The target is a DUF4399 domain-containing protein from Gammaproteobacteria; the sequence below may be one domain of it.

Target sequence: MDKTFKVKFGVEGIALAPAGDQTANTGHHHLLIDVDQLPAENLPIPMDANHLHFGKAQTETEVTLTPGKHTLQLELGDKNHVPFNPVIVSKKITVTVK

The binder is a nanobody, a single antibody domain that reaches its target mainly through three loops, CDR1, CDR2 and CDR3.

Starting binder sequence: QVKLQQSGGGLVQPGGSLRLSCAASESISSDSYMGWYRQAPGNQRELVATINGDGKAFYADSVKGRFTISRDNAKNTVYLQMNNLEPGDTAVYYCNLYYEAERGENLFYWGQGTQVTVSS

Folding the sequences together gives this model.
Amino acid sequence: MDKTFKVKFGVEGIALAPAGDQTANTGHHHLLIDVDQLPAENLPIPMDANHLHFGKAQTETEVTLTPGKHTLQLELGDKNHVPFNPVIVSKKITVTVK
Amino acid sequence: QVKLQQSGGGLVQPGGSLRLSCAASESISSDSYMGWYRQAPGNQRELVATINGDGKAFYADSVKGRFTISRDNAKNTVYLQMNNLEPGDTAVYYCNLYYEAERGENLFYWGQGTQVTVSS
Repeated sequence: MDKTFKVKFGVEGIALAPAGDQTANTGHHHLLIDVDQLPAENLPIPMDANHLHFGKAQTETEVTLTPGKHTLQLELGDKNHVPFNPVIVSKKITVTVK
Repeated sequence: QVKLQQSGGGLVQPGGSLRLSCAASESISSDSYMGWYRQAPGNQRELVATINGDGKAFYADSVKGRFTISRDNAKNTVYLQMNNLEPGDTAVYYCNLYYEAERGENLFYWGQGTQVTVSS
């Protein structure tokens, strides 16, 4: 049985702004689900179900995961969804859904 | 529901050119991304090129200088011009449309896939 739970995002040193906002040094969260290697730094973070984009500067979301072990990690992207250099990421956590 | 219809592809010799097209069934917002991913047998799907509604384009390093992505918003169509093709470009190419709905929902749409084969 899939399980839905809330994930809250946090960031230091970078102001949040919606995608497309031209304000320098701002970004928005991306939630990497079951992603072993960070995305390429010169491209927008992939646009698929394993890389959720929160381009409205959201600081939380609900996540639905299938049974088993999953990893979650946050990464900040700029106004074009491109990772910062150096990357700004959370630690990767593991959750187990029964 | 948005449908993506791909065309183009086929068999080409090394050094040759192909043009892929992908037409969306509905108008596409200016803050969306359309692009191309590819997947060779045994490999993960990888982003090749993507372009937003304002015409800002991004390319994987492996295709820079050889591939050009363009977007015709009036026709709801994205094109990938592939020049100087190499055997390593052989893959199924998938068109992708992404945008975030007004309430923050991530919306992804995929085309049916187009085989590109580069072989002498």

Residues are numbered sequentially along each chain, not by an antibody scheme. The site on the target combines a short strand stretch, His51 to His53, with loops that include Asn42 to Pro44, Pro46 to Ala49, Gly55, Lys56, Gln58 and Asn80 to Val82. It is a mixed surface: Met47 and the prolines are nonpolar, the histidines are aromatic, and Asp48 and Lys56 carry opposite charges.

In the starting model, the binder's Tyr33 (CDR1) covers Met47 and His81, while Phe58 (CDR2) lies against Pro44, Asn80 and Val82. From CDR3, Tyr98 meets Met47 and His53, Asn106 hydrogen-bonds to the backbone of His53, and Phe108 reaches Met47, Asp48 and Ala49. Framework residues add to the edge: Leu47 touches Leu43, and Asp61 hydrogen-bonds to Asn42.

Everything here, shapes and binding effects alike, comes from calculation; nothing was measured at the bench. Each mutant is compared with the baseline, the best design so far, and replaces it only if it is superior.

## Mutant 1: positions 100 and 101

The binder's Glu100, in CDR3, packs against Phe54, Gly55 and Lys56 and hydrogen-bonds to Gln58 and to the backbone of Gly55. Its neighbour Ala101 only grazes Lys56. What does Glu100→Asn + Ala101→Gln do?

Prediction: The mutant is inferior by the score, so the baseline stays. The model does not place either new side chain reliably. Asn is shorter than Glu and uncharged, which may weaken its hold near the positive Lys56, but the two mutations are not separated.

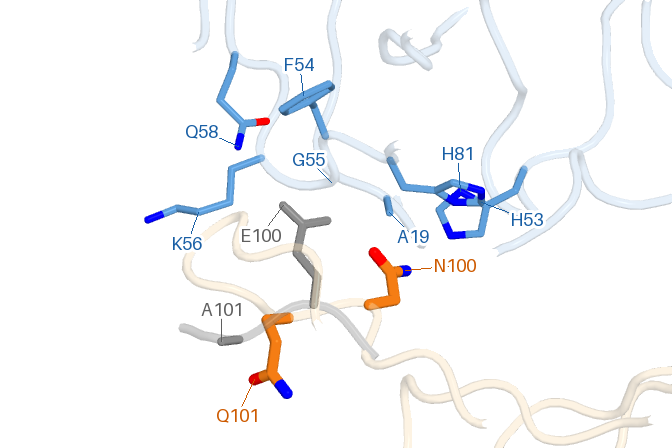
Glu100→Asn + Ala101→Gln, with the old side chains in gray, the new ones in orange and target residues including Gly55, Lys56 and Gln58 in blue. Here and below, any dashes link polar atoms that lie close in one sampled model; the text follows the consensus of the predictions, so the two can differ.

## Mutant 2: positions 98 and 102

Tyr98, in CDR3, packs on the target's Met47 and His53; Glu102 makes only marginal contact with Lys56. How does the binder respond to Tyr98→Leu + Glu102→Asp?

Prediction: By the score this mutant is inferior, and the baseline is kept. Neither replacement has a trustworthy position in the model. Leu is nonpolar but has no aromatic ring to set against Met47 and His53, a possible reason for the drop, though Glu102→Asp may contribute.

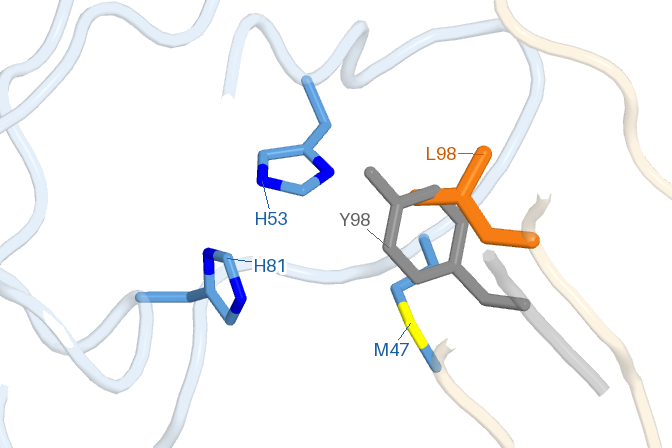
Tyr98→Leu beside the target's Met47, His53 and His81.

## Mutant 3: position 100

Glu100 is still in place, with its packing on Phe54, Gly55 and Lys56 and its hydrogen bonds to Gln58 and the Gly55 backbone. What if it becomes nonpolar, through Glu100→Ile alone?

Prediction: The score puts the mutant in an inferior position, and the baseline does not change. The new side chain's placement is uncertain. Ile cannot make side-chain hydrogen bonds and has no charge to offer Lys56, so lost polar contacts are a plausible cause.

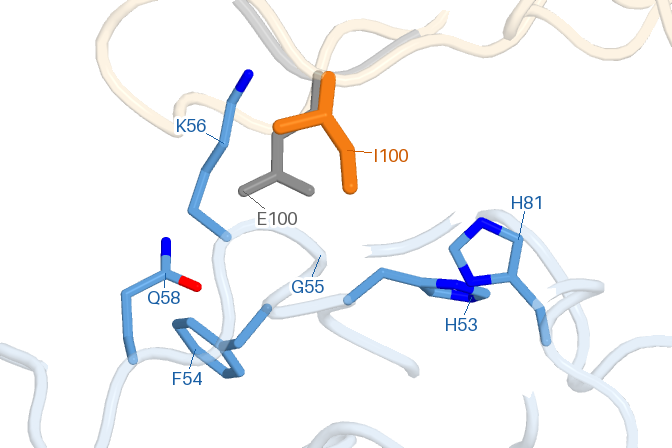
Glu100→Ile near the target's Phe54, Gly55, Lys56 and Gln58.

## Mutant 4: positions 106 and 108

Two CDR3 residues change together. Asn106 packs on Leu52 and His53 and hydrogen-bonds to the backbone of His53; Phe108 packs on Met47, Asp48 and Ala49. What follows from Asn106→Leu + Phe108→Arg?

Prediction: This mutant is far inferior by the score, leaving the baseline as it was. No reliable contacts can be read for either new residue. Leu cannot replace the hydrogen bond of Asn106, and Arg puts a charge where a nonpolar ring sat; either change could hurt, and the pair does not show which matters more.

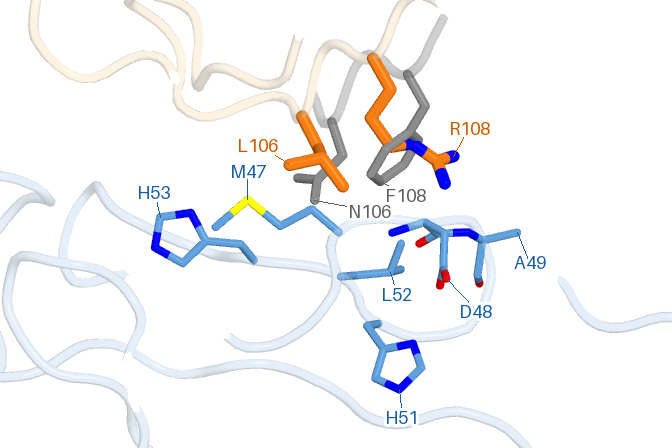
Asn106→Leu + Phe108→Arg around the target's Met47, Asp48, Ala49, Leu52 and His53.

## Mutant 5: position 33

Tyr33, in CDR1, packs on Met47 and His81 and hydrogen-bonds to the backbone of Asn80. Can a long, positively charged side chain serve there, as in Tyr33→Arg?

Prediction: It comes out inferior by the score, and the baseline remains. The model is unsure where Arg33 goes. Arg brings a charge and lacks an aromatic ring, which probably suits the nonpolar face of Met47 less well than Tyr does.

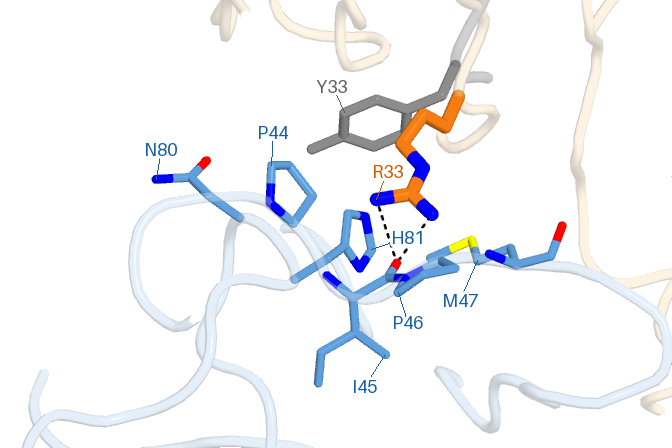
Tyr33→Arg with the target's Pro44, Met47, Asn80 and His81.

## Mutant 6: positions 101 and 108

Ala101 sits at the margin of Lys56, and Phe108 packs on Met47, Asp48 and Ala49. What is the effect of Ala101→Ser + Phe108→Ile?

Prediction: The mutant is superior by the score and becomes the new baseline. Ser101 stays marginal to Lys56. Ile108 keeps Met47 and Asp48 but gives up Ala49, and Glu100 no longer packs on Lys56. The contacts do not explain the gain; a smaller nonpolar residue may simply suit position 108, but Ser101 could also have a share.

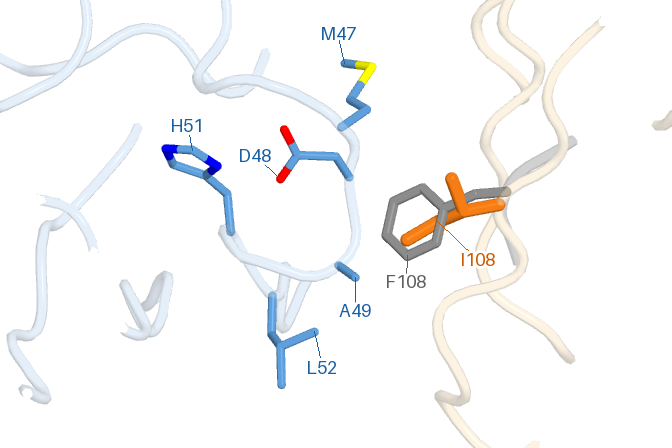
Phe108→Ile near the target's Met47, Asp48 and Ala49.

## Mutant 7: position 108

Ile108 now packs on Met47 and Asp48. Leu has the same number of carbons, differently branched. Is Ile108→Leu an even exchange?

Prediction: No; the mutant is inferior by the score, and Ile108 stays in the baseline. Leu108 packs on the same two residues, Met47 and Asp48, so the contacts offer no explanation. Since size and polarity barely differ, side-chain shape is the likeliest remaining factor.

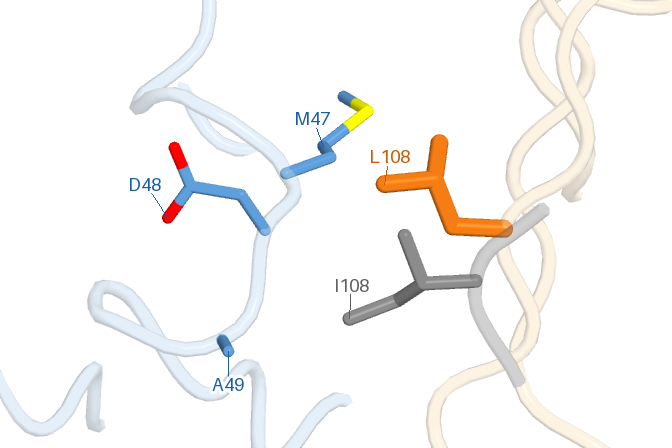
Ile108→Leu with the target's Met47, Asp48 and Ala49.

## Mutant 8: positions 101 and 108

Ser101 lightly touches Lys56, while Ile108 packs on Met47 and Asp48. What happens with a large aromatic at one position and a positive charge at the other, in Ser101→Trp + Ile108→Lys?

Prediction: The result is far inferior by the score, so the baseline holds. Neither new side chain is placed with confidence. Lys108 might be expected to attract Asp48, but it also replaces a nonpolar contact with Met47. Bulky Trp101 may be equally to blame.

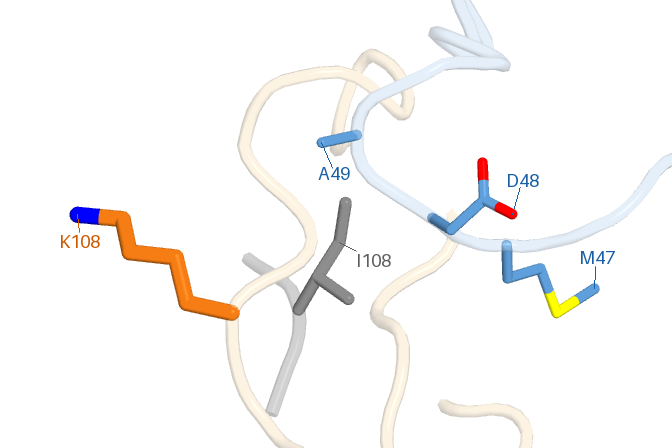
Ile108→Lys laid onto the earlier design's pose, with the target's Met47, Asp48 and Ala49.

## Mutant 9: positions 33 and 102

Tyr33 packs on Met47 and His81; Glu102 lies at the edge of Lys56. Does nonpolar character suffice in Tyr33→Leu + Glu102→Met?

Prediction: The mutant is far inferior by the score and is not carried forward. The model gives no dependable placement for Leu33 or Met102. Losing the aromatic ring at 33 may matter, as may losing the negative charge near Lys56; the pair leaves this open.

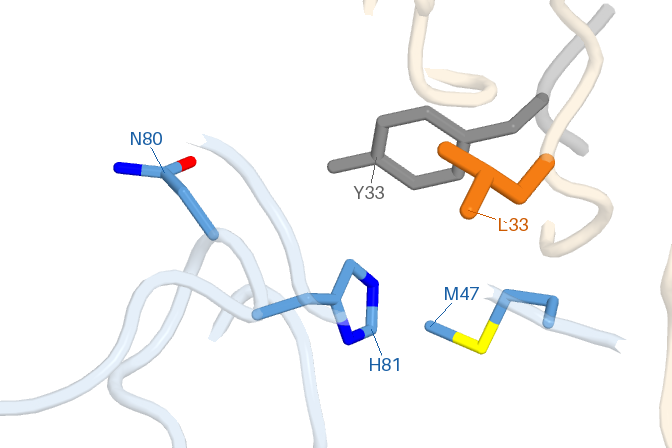
Tyr33→Leu beside the target's Met47, Asn80 and His81.

## Mutant 10: position 98

Tyr98 packs on Met47 and His53. Tyr98→Phe keeps the ring and removes only the hydroxyl. Does that hydroxyl help?

Prediction: Apparently not: the mutant is superior by the score and becomes the baseline. Phe98 still packs on Met47 and His53, although Glu100 loses its hydrogen bond to Gln58. The Tyr98 hydroxyl had no listed hydrogen bond to the target, so a less polar ring may be easier to bury here.

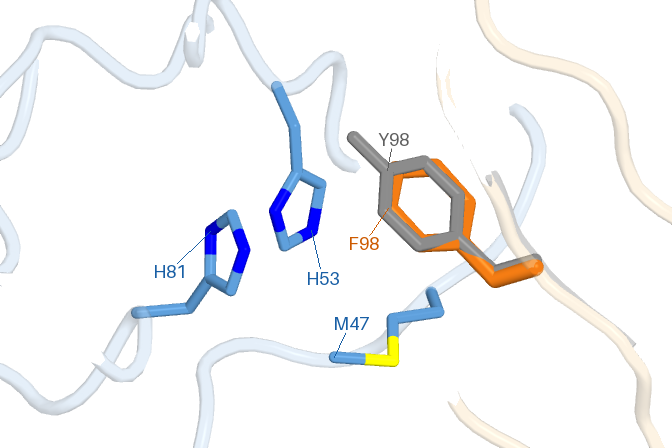
Tyr98→Phe with the target's Met47, His53 and His81.

## Mutant 11: position 98

Phe98 now packs on Met47 and His53. What if a much smaller nonpolar residue takes over, through Phe98→Val?

Prediction: By the score the mutant is far inferior, and Phe98 is retained. Val98 has no reliable pose. It is nonpolar but small and not aromatic, so it probably fills the space by Met47 and His53 poorly.

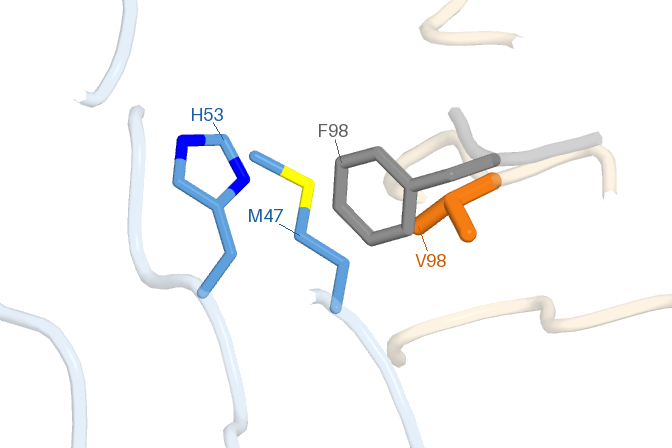
Phe98→Val near the target's Met47 and His53.

## Mutant 12: position 33

Tyr33 packs on Met47 and His81. Met is flexible, nonpolar and fairly long. Can Tyr33→Met take its place?

Prediction: The mutant is far inferior by the score; the baseline stands. Yet Met33 packs on Pro44 as well as Met47 and His81. The binder's Asn52 gains a hydrogen bond to Asn80, and Glu100 gains packing on Phe54 and Lys56 while losing it on Gly55. These contacts do not account for the fall, though the missing aromatic ring may.

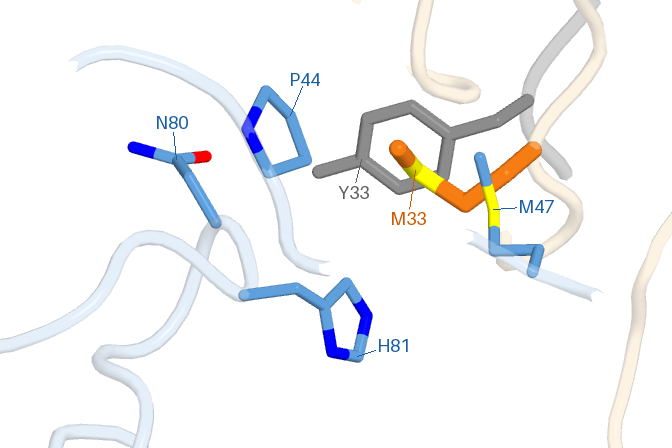
Tyr33→Met with the target's Pro44, Met47, Asn80 and His81.

## Mutant 13: position 56 of the binder

The binder has its own Lys56, in CDR2, distinct from the target's Lys56. It only brushes the target's Asn80. Is it dispensable, as Lys56→Thr would test?

Prediction: The score rates this mutant far inferior, so the binder keeps Lys56. Thr56 brushes Asn80 just as lightly. Elsewhere, Thr50 loses its packing on Pro44, and Glu100 trades Gly55 packing for Phe54 packing and a hydrogen bond to Gln58. The contacts do not clearly explain so large an effect; loss of the positive charge is one possibility.

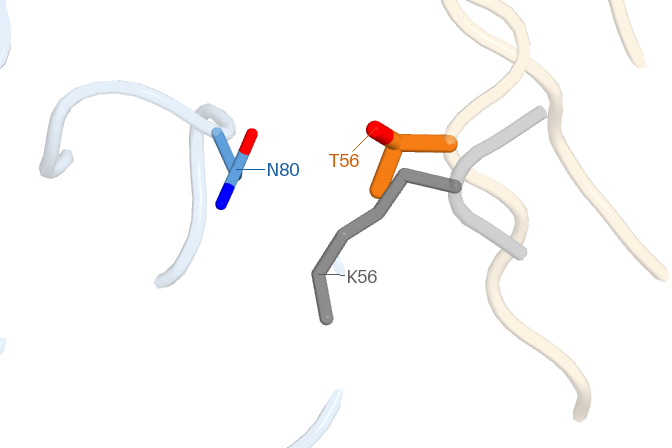
Lys56→Thr in the binder, with the target's Asn80.

## Mutant 14: position 33

Tyr33 still packs on Met47 and His81. Tyr33→Phe retains the ring but drops the hydroxyl. What does this do in CDR1?

Prediction: The mutant is inferior by the score, and Tyr33 remains. Phe33 packs on Met47, Asn80 and His81, so packing is not what suffers. Perhaps a polar group on the ring is useful here, close to Asn80 and His81.

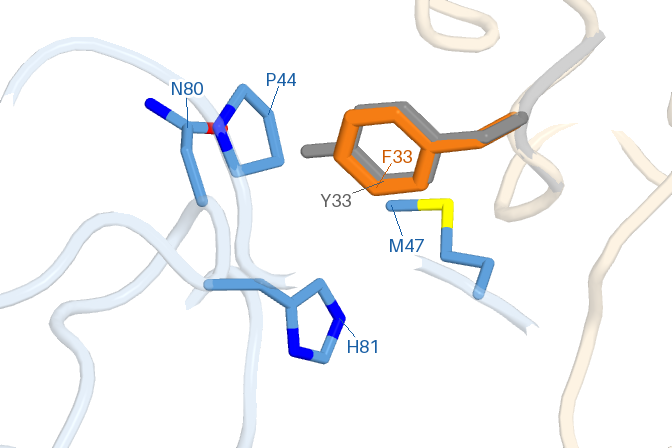
Tyr33→Phe with the target's Pro44, Met47, Asn80 and His81.

## Mutant 15: position 50

Thr50, in CDR2, packs on Pro44. How does the site take a negative charge there, in Thr50→Asp?

Prediction: It is far inferior by the score, and the baseline is unchanged. Asp50 still packs on Pro44, Tyr33 gains a hydrogen bond to His81, and Glu100 gains packing on Lys56 and a hydrogen bond to Gln58. Despite these additions, a charge against nonpolar Pro44 is probably unfavorable.

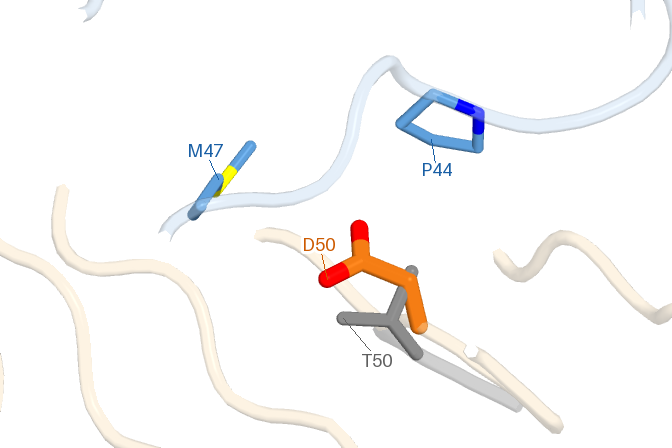
Thr50→Asp near the target's Pro44 and Met47.

## Mutant 16: positions 58 and 104

Phe58, in CDR2, packs on Pro44, Asn80 and Val82. Gly104, in CDR3, just touches His53, Lys56 and Gln58. What does Phe58→Tyr + Gly104→Leu bring?

Prediction: The mutant is far inferior by the score and is set aside. Tyr58 keeps the old packing and adds a hydrogen bond to Asn80; Leu104 packs on Lys56. Tyr33 gains a hydrogen bond to His81, and Glu100 shifts from Gly55 to Phe54 and bonds to Gln58, but Thr50 loses Pro44. The contacts leave the result unexplained; the much larger side chain at 104 is one suspect.

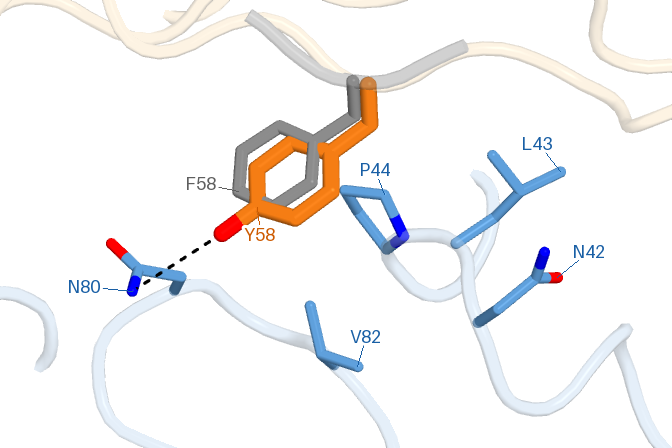
Phe58→Tyr with the target's Asn42, Leu43, Pro44, Asn80 and Val82.

## Mutant 17: positions 58 and 98

Phe58 packs on Pro44, Asn80 and Val82, and Phe98 on Met47 and His53. What becomes of the interface with Phe58→Tyr + Phe98→Ile?

Prediction: Again by the score, the mutant is far inferior, and both Phe residues stay. Neither new side chain is confidently placed. Ile98 lacks the ring that faced Met47 and His53, a likely handicap, but the share due to Tyr58 is unknown.

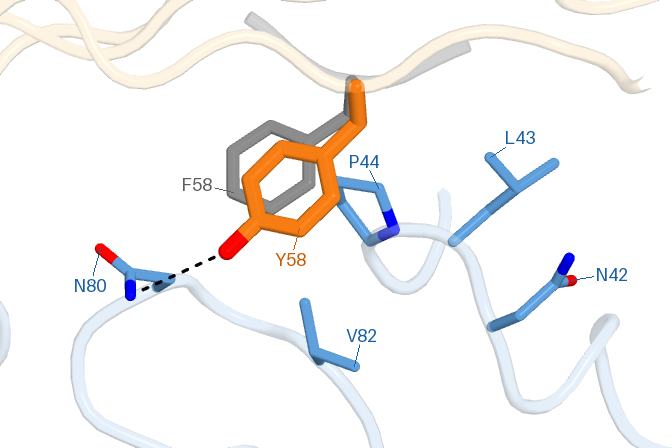
Phe58→Tyr with the target's Asn42, Leu43, Pro44, Asn80 and Val82.

## Mutant 18: positions 33 and 100

Tyr33 packs on Met47 and His81. Glu100 packs on Gly55 and hydrogen-bonds to its backbone. What is the outcome of Tyr33→Trp + Glu100→Ile?

Prediction: The mutant is superior by the score and becomes the baseline. Trp33 packs on Pro44, Met47, Asn80 and His81; Ile100 packs on Gly55 and Lys56, without the former hydrogen bond. The broader aromatic surface of Trp may help, but the mutations are not separated. Ile100 alone was inferior in an earlier baseline, so its effect may depend on its surroundings.

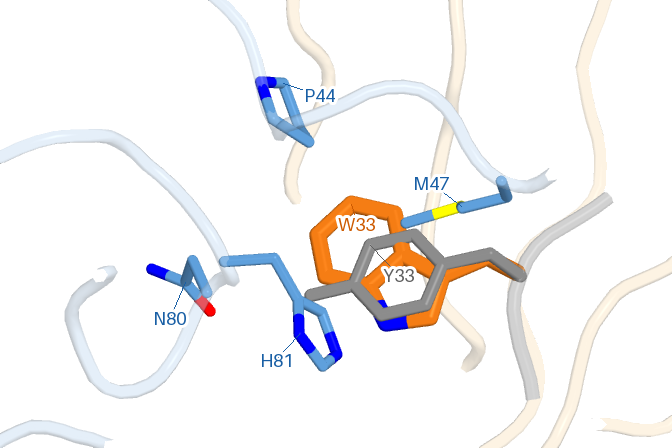
Tyr33→Trp with the target's Pro44, Met47, Asn80 and His81.

## Mutant 19: positions 98 and 108

Phe98 packs on Met47 and His53, and Ile108 on Asp48. How does Phe98→Thr + Ile108→Leu fare?

Prediction: It is far inferior by the score, and the baseline survives. The model settles on no clear position for either replacement. Thr is small, polar and not aromatic, so it probably makes a poor partner for Met47 and His53; Leu108 may add to the loss.

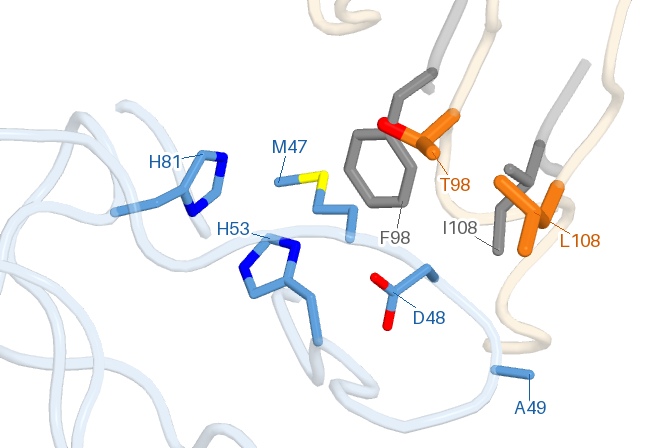
Phe98→Thr + Ile108→Leu with the target's Met47, Asp48, Ala49, His53 and His81.

## The best design

The overall best is the mutant carrying Trp33, Phe98, Ile100, Ser101 and Ile108. It is far superior to the starting design by the score, and its modelled interface is moderately confident.

Final binder sequence: QVKLQQSGGGLVQPGGSLRLSCAASESISSDSWMGWYRQAPGNQRELVATINGDGKAFYADSVKGRFTISRDNAKNTVYLQMNNLEPGDTAVYYCNLFYISERGENLIYWGQGTQVTVSS

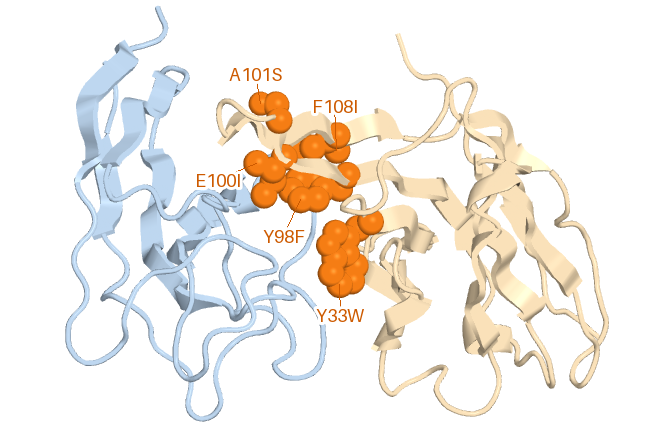
The whole final complex, with the target in pale blue, the binder in pale orange and the side chains that differ from the start as orange spheres.

## What this target wants from a binder

The predictions favor an aromatic core around Met47. At position 98, Phe is preferred over Tyr, and every non-aromatic residue tried there is inferior, although only Val was tested alone. At position 33, Tyr surpasses Phe, Met and Arg in single mutations; Trp appears in the best design, but its benefit is not isolated from that of Ile100.

Position 108, near Met47 and Asp48, favors a nonpolar side chain of the right shape: Ile is better than Leu in a direct comparison, and the mutants with Arg or Lys there fare far worse, always alongside a second mutation. Position 100 depends on context. Glu surpasses Ile beside Tyr33, while Ile is accepted together with Trp33.

In CDR2, it seems wise to keep Thr50 against Pro44 and avoid Asp there, and to keep the binder's Lys56 even though its contact is slight. Phe58 is best left alone, since both mutants with Tyr58 are far inferior, though never with that mutation by itself. Asn106, which hydrogen-bonds to the backbone of His53, also merits caution: its only replacement, Leu, came paired with Arg108.

The broader lesson is that added contacts do not guarantee stronger predicted binding. Met33 and Asp50 both gain contacts and still fall far behind.